Interviewer: What chemical problem does this site pose?

Designer: The target, a DUF218 domain-containing protein from Rhodobacterales, presents nonpolar side chains among acidic and basic ones. A binder has to cover greasy surface without stranding charged groups away from water.

Interviewer: The target sequence is: MTCAFILGAAVWPGGRPSPTLERRSLHAAQMYHAGRVSRIMCCGGLGRNAPSEADVMVEILTGAGVPRTAILIEDRSTTTRENIAFGLERLGMSDEIVLVTDGYHAPRARAIARSLGIRCTSDSPAHKARPRTILRESGAWLKFLWQRMRGI

The starting design, an 82-residue minibinder, is: EKKKDKKAAFWAFKMPDGTYLLYISIYKKIKDEYYYEGRITIPNISKKELKEYVKKLAEKYSEVEPQNGYENLEDFFKSLDQ

The two are predicted to dock like this:
């Protein structure tokens, strides 16, 4: 069995999904309807705006025809590492895990999962990242690698 | 009379039973940014109805963007004719 982990993204004021949150959620819905995953883990806690990122993802998924019985919620995390770690705790069993995030973030998300001792794949929606998003991700990569070389 | 300050992005999901679900997100353009305004979902529709709904979107909004990896509306409609 395969579980998609939707990695967190911002909730805008009024509980509105950011484009990133919506894109990732609907990509997971597409994977579900294609039979590529049997369950979906919504990962992400409360950020600047209520409700939690996971709650907004559930709303999108059910609106896209994913049955609630296929949806799991992890709503405490505030980082990518926590998305994966807390999601795994919530899952409990070793489903095959597919991280659902944008292509610019996927390599670092997989590296984080490996640092937690988890083997997984990733799957990303089609999306061209803005230059500032690429710069931000590059900085996060350098920070992650620096921390790993110095013992985390 | 198209909505010039709004954009529609849509996803078309083919269900196991052969019907489609159309998921539409509406954004309002304020200055140079798009802000989420709401969504519309239309379940249990045929391929023919899907085409009709998407054509109506294109008549109503100046910007209509198919998702699921399609480049534009023409590409989307061609995929339905296969």
């Amino acid at each position: 069995m395969t579980c998609a982990f939707i990695l967190g993204a911002a909730v805008w004021p009024g509980g509105r999904p950011s484009p990133t949150l919506e894109r990732r959620s609907l990509h997971a819905a597409q994977m579900y309807h294609a039979g590529r995953v049997s369950r979906i883990m919504c990962c992400g806690g409360l950020g600047r705006n209520a409700p939690s990122e996971a709650d907004v993802m559930v709303e999108i998924l059910t609106g896209a025809g994913v049955p609630r019985t296929a949806i799991l919620i992890e709503d405490r995390s505030t980082t990518t590492r926590e998305n994966i770690a807390f999601g795994l705790e919530r899952l409990g069993m070793s489903d095959e895990i597919v991280l659902v995030t944008d292509g610019y973030h996927a390599p670092r998300a997989r590296a984080i999962a490996r640092s937690l001792g988890i083997r997984c794949t990733s799957d990303s929606p089609a999306h061209k990242a803005r230059p500032r998003t690429i710069l931000r991700e590059s900085g996060a990569w350098l920070k992650f690698l620096w921390q790993r070389m110095r013992g985390i | 009379e198209k909505k010039k300050d709004k954009k529609a992005a849509f996803w078309a999901f083919k269900m196991p039973d052969g019907t489609y679900l159309l998921y539409i997100s509406i954004y309002k353009k304020i200055k140079d940014e798009y802000y989420y305004e709401g969504r519309i979902t239309i379940p249990n529709i045929s391929k023919k109805e899907l085409k009709e709904y998407v054509k109506k979107l294109a008549e109503k909004y100046s910007e209509v963007e198919p998702q699921n990896g399609y480049e534009n509306l023409e590409d989307f409609f061609k995929s339905l004719d296969q």

How are its variants judged?

Designer: Each is compared with the baseline, the best design so far. Structures and outcomes alike are computed predictions about the interface, not measurements. Residues are the binder's unless called the target's.

Interviewer: Y23, on strand 2, rests against target L26, I60, G63 and A64. With Y23E, is predicted binding tightened or loosened?

Designer: Greatly loosened, by the look of it, and no reliable pose emerges. Replacing an aromatic ring with a carboxylate probably leaves a charge facing nonpolar surface.

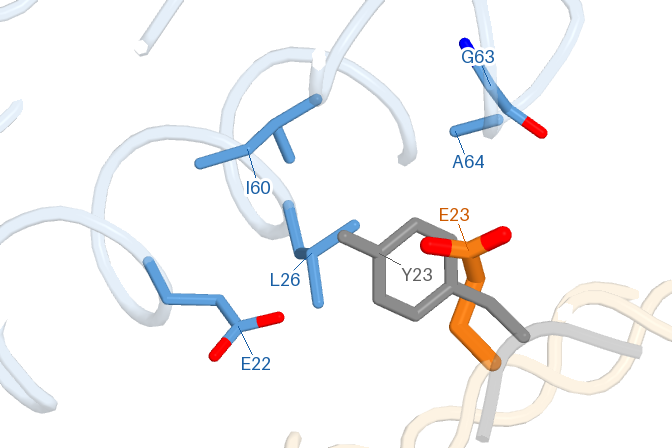
Y23E beside target E22, L26, I60, G63 and A64, with the old side chain gray, the new one orange and target residues blue. The close-ups each come from a single predicted structure, whose polar contacts are dashed; some don't hold up in repeat predictions, and the text doesn't count them.

Interviewer: Y34, on strand 3, only grazes target W12. Would you expect Y34W to destabilise the complex?

Designer: No, predicted stability stays about the same. The larger ring makes equally little contact.

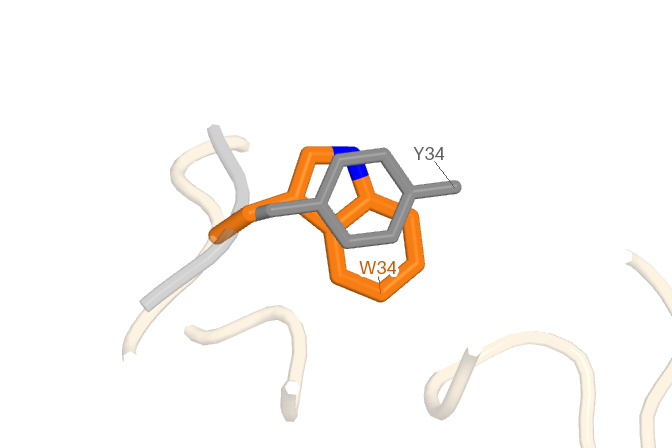
Y34W, with no target residue close enough to draw.

Interviewer: Does Y34E, putting an acid at that same position, improve predicted binding?

Designer: No, it's roughly neutral. Glutamate also just brushes target W12, suggesting that this side chain contributes little. Y34 stays.

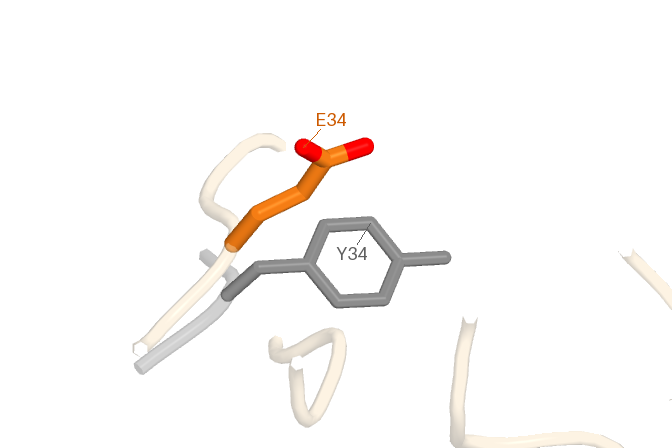
Y34E, with no target residue near enough to show.

Interviewer: Y36, on strand 3, lies against target R16 and P17. Is predicted binding preserved in the Y36N variant?

Designer: Yes, essentially. N36 makes a backbone hydrogen bond with target R16. Y23 leaves target G63 but bonds to target E22, while D32 and Y35 engage target R130 and W12. These gains may offset the lost packing, and the baseline stands.

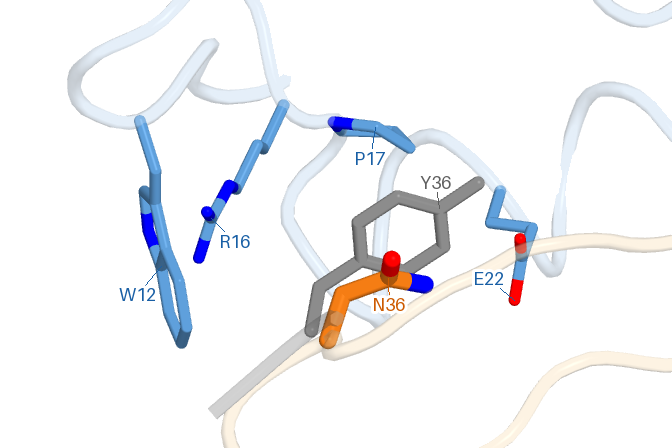
Y36N beside target W12, R16, P17 and E22.

Interviewer: Y23 covers the nonpolar patch, and loop residue N68 touches and hydrogen-bonds to target Q30. Is Y23H/N68H predicted to bind more strongly?

Designer: No, it is predicted to bind far more weakly. H23 hydrogen-bonds to target E22 but keeps only L26 of the target patch. H68 meets target H27 and Q30, and T41 loses target G63. Poorer coverage by histidine is a plausible cause, though neither mutation is isolated.

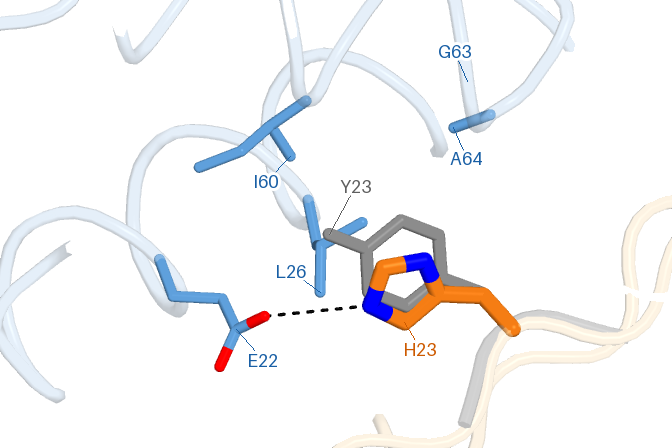
Y23H beside target E22, L26, I60, G63 and A64.

Interviewer: L21, on strand 2, contacts target A64. With L21N, is modelled binding tightened or loosened?

Designer: Sharply loosened, it seems, with no dependable placement of the binder. Asparagine is near leucine in size but polar, so this spot probably needs a hydrophobic group.

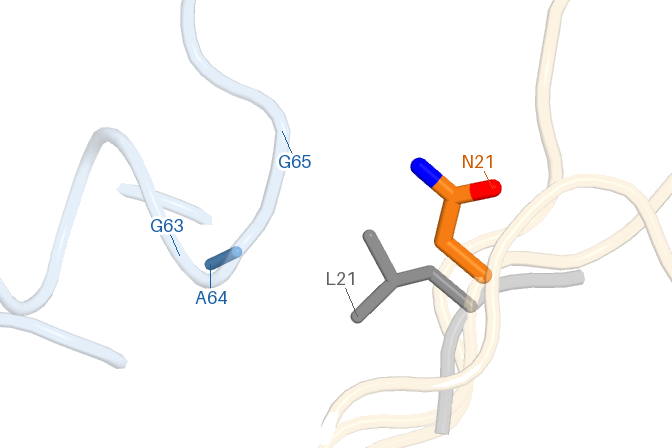
L21N beside target G63, A64 and G65.

Interviewer: N68G removes the loop side chain that bonds to target Q30. Would you expect it to destabilise the complex?

Designer: No, computed stability holds about level. Glycine hardly reaches target Q30, so asparagine's contact seems to add little. N68 stays in the baseline.

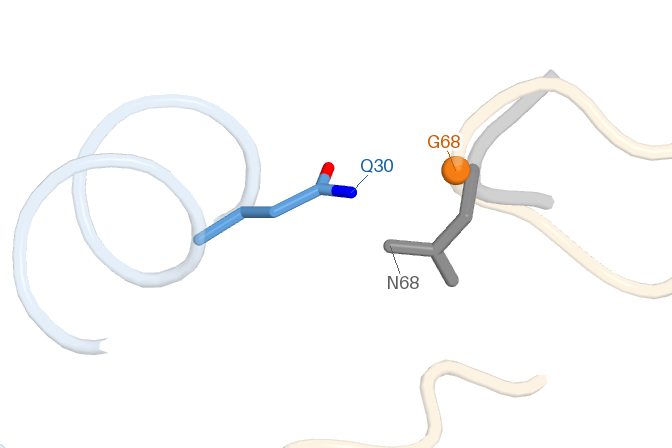
N68G beside target Q30.

Interviewer: Y23 sits on the patch, while Y35, on strand 3, skims target W12. Does Y23L/Y35F improve predicted binding?

Designer: No, it makes it far worse, and the pose becomes uncertain. Leucine is greasy but may lack tyrosine's reach and flat face, although Y35F could share the blame.

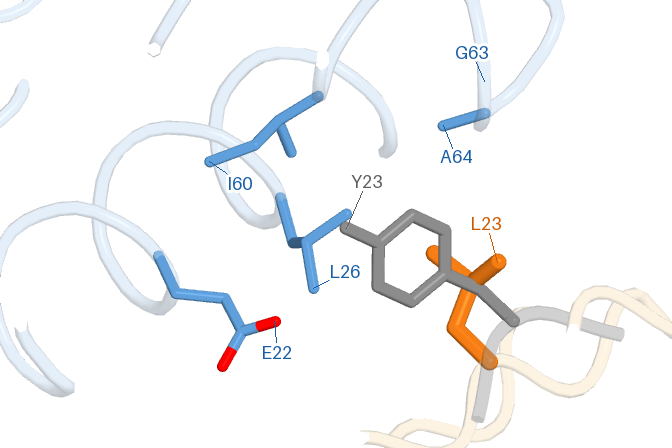
Y23L beside target E22, L26, I60, G63 and A64.

Interviewer: On strand 3, Y36 meets target R16 and P17, and T41 meets target G63. Is predicted binding preserved in Y36R/T41I?

Designer: Preserved and improved, so this becomes the baseline. R36 keeps the packing, adding a backbone hydrogen bond with target R16 and a salt bridge to target E22. I41 stays on target G63, where a nonpolar group may fit better. Y23, D32 and E33 gain contacts with target E22, R130 and W12, respectively. Either mutation could be responsible.

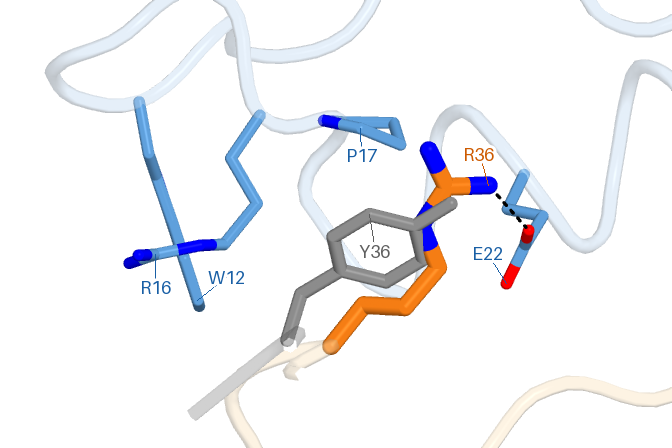
Y36R beside target W12, R16, P17 and E22.

Interviewer: Y35 now leans on target W12. Is Y35K predicted to bind more strongly?

Designer: No, the prediction is weaker binding. Lysine still touches target W12, though E33 no longer does, and its positive charge is probably repelled by nearby target R16.

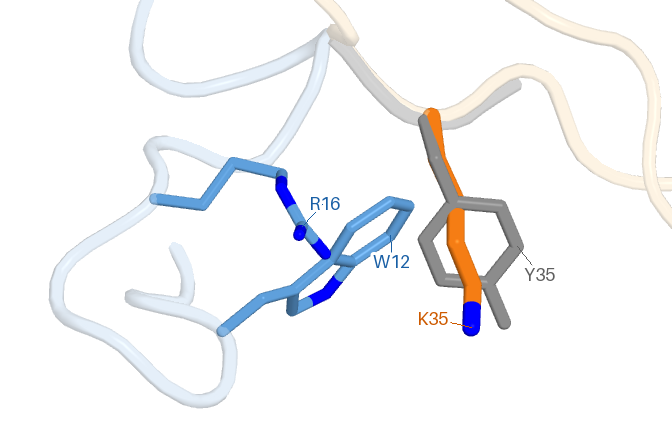
Y35K beside target W12 and R16.

Interviewer: Y27, on strand 2, touches target P19 and hydrogen-bonds to target E22. Loop residue D32 has a backbone hydrogen bond with target R130. Does Y27F/D32P tighten or loosen predicted binding?

Designer: It appears to loosen it greatly. F27 keeps target P19, but both hydrogen bonds vanish. Phenylalanine lacks the hydroxyl and proline constrains the backbone, and either might explain the loss.

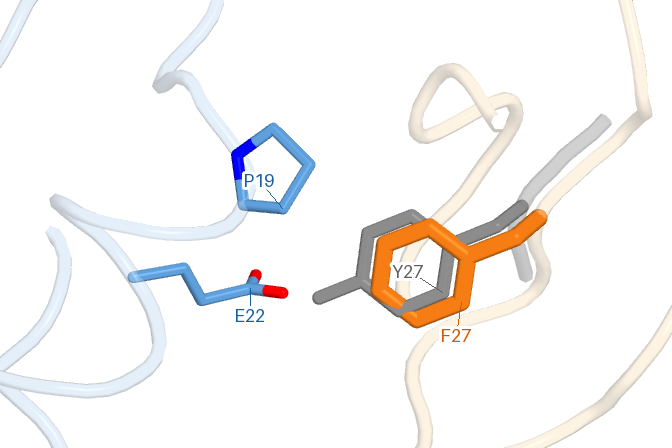
Y27F beside target P19 and E22.

Interviewer: Y23 spans the patch and bonds to target E22, while R39, on strand 3, forms a salt bridge with target E59. Would you expect Y23T/R39N to destabilise the complex?

Designer: Yes, severe destabilisation is predicted, with no trustworthy pose. The shorter side chains probably give up both patch coverage and charge pairing.

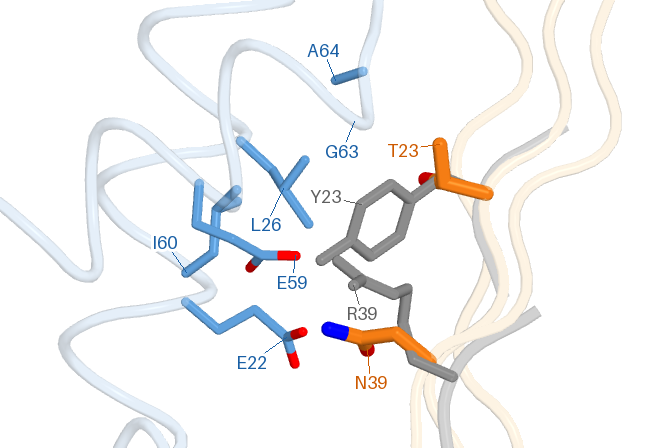
Y23T/R39N laid onto the earlier design's pose, beside target E22, L26, E59, I60, G63 and A64.

Interviewer: F13, on strand 1, nestles among target L26, A29, Q30, H33 and A64, while Y34 grazes target W12 and P19. Does F13E/Y34W improve predicted binding?

Designer: No, it makes it much worse. E13 retains only target H33, and W34 remains peripheral. Since Y34W alone is neutral on the earlier baseline, trading the F13 ring for a charge is the likely cause.

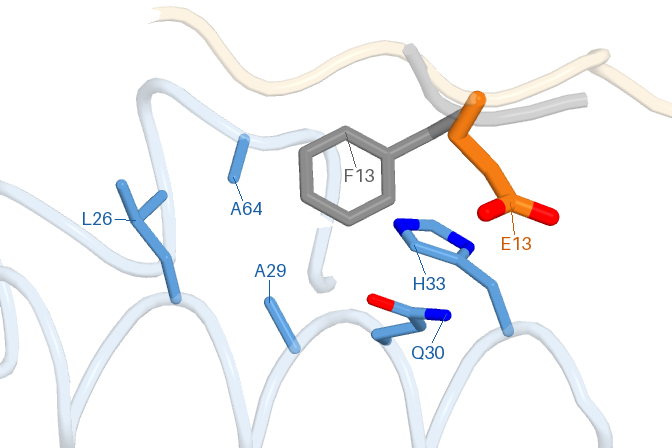
F13E beside target L26, A29, Q30, H33 and A64.

Interviewer: E33, on strand 3, touches target W12 and forms salt bridges with target R130 and R132, as R39 does with target E59. Is predicted binding preserved in E33Q/R39N?

Designer: No, it's reduced. Q33 keeps target W12 and hydrogen-bonds to target R130, while N39 finds no lasting partner. The lost salt bridges probably matter, though their shares are unclear.

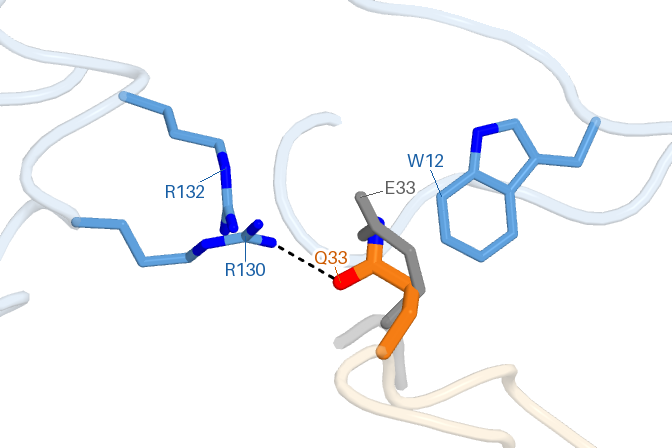
E33Q beside target W12, R130 and R132.

Interviewer: R36 engages target R16, P17 and E22. Is R36V predicted to bind more strongly?

Designer: No, it appears comparable, and R36 stays. Valine exchanges those contacts for packing against target P19. The salt bridge thus seems dispensable, which hints that T41I contributes to the earlier gain without proving it.

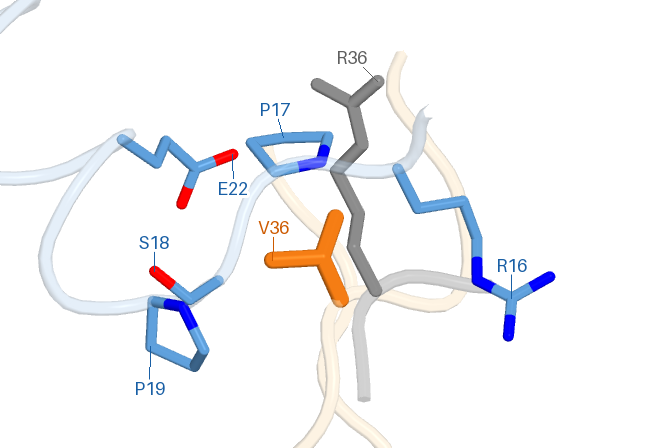
R36V beside target R16, P17, S18, P19 and E22.

Interviewer: R39 pairs with target E59. With R39M alone, is modelled binding tightened or loosened?

Designer: Loosened, by the look of it. Methionine makes no persistent contact, and E33 and R36 lose their packing against target W12 and R16. A long side chain without the charge is apparently not enough.

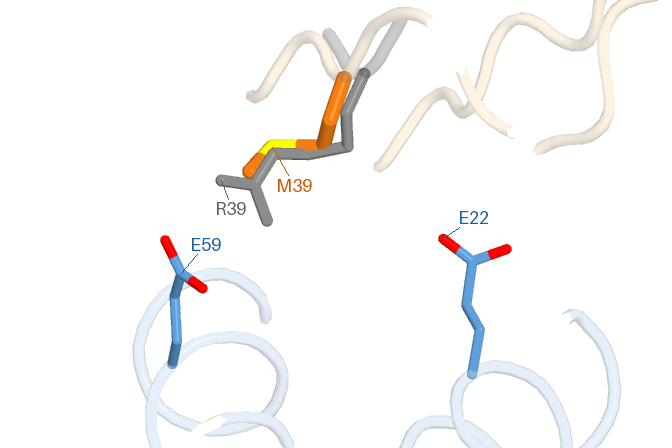
R39M beside target E22 and E59.

Interviewer: N68 touches and hydrogen-bonds to target Q30. Would you expect N68Q to destabilise the complex?

Designer: No, the complex is predicted to be stabilised, and this becomes the baseline. Q68 makes the same contacts, so they don't explain the gain. Its extra methylene may allow a more relaxed geometry.

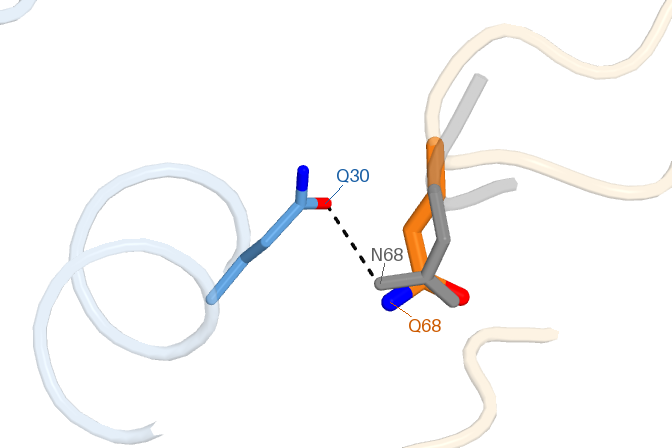
N68Q beside target Q30.

Interviewer: I41 rests on target G63. Does I41L improve predicted binding?

Designer: No, it's roughly neutral, and I41 stays. Leucine covers the same glycine, suggesting that the branching pattern matters little.

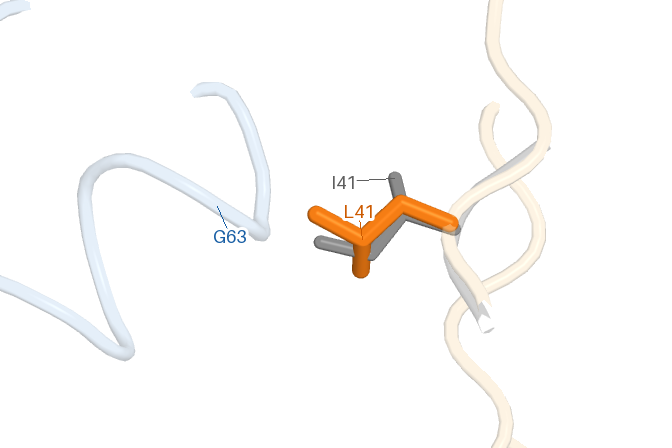
I41L beside target G63.

Interviewer: Which design is best overall?

Designer: The one carrying Y36R/T41I/N68Q, which has a confidently modelled interface and is predicted to bind far better than the start. Its sequence is: EKKKDKKAAFWAFKMPDGTYLLYISIYKKIKDEYYREGRIIIPNISKKELKEYVKKLAEKYSEVEPQQGYENLEDFFKSLDQ

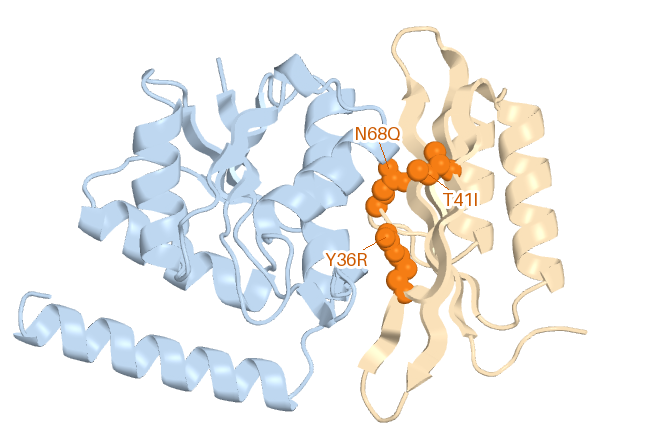
The whole final complex, with the target pale blue, the binder pale orange and side chains that differ from the start as orange spheres.

Interviewer: So what does this target want from a binder?

Designer: The predictions favor a hydrophobic centre over the target's helices: aromatic F13 and Y23 around target L26 and A64, L21 alongside, and isoleucine or leucine at 41 over target G63. Around it they favor complementary polar groups, with R39 facing target E59 and glutamine at 68 facing target Q30. E33 near target R130, the Y27 hydroxyl at target E22 and a residue other than proline at 32 also look worth keeping, though that evidence comes from paired mutations. Positions 34 and 36 tolerate quite different side chains.

The predictions disfavor acids at 13 or 23, smaller replacements for Y23, a polar amide at 21, loss of the charge at 39, and a positive charge at 35 next to target R16.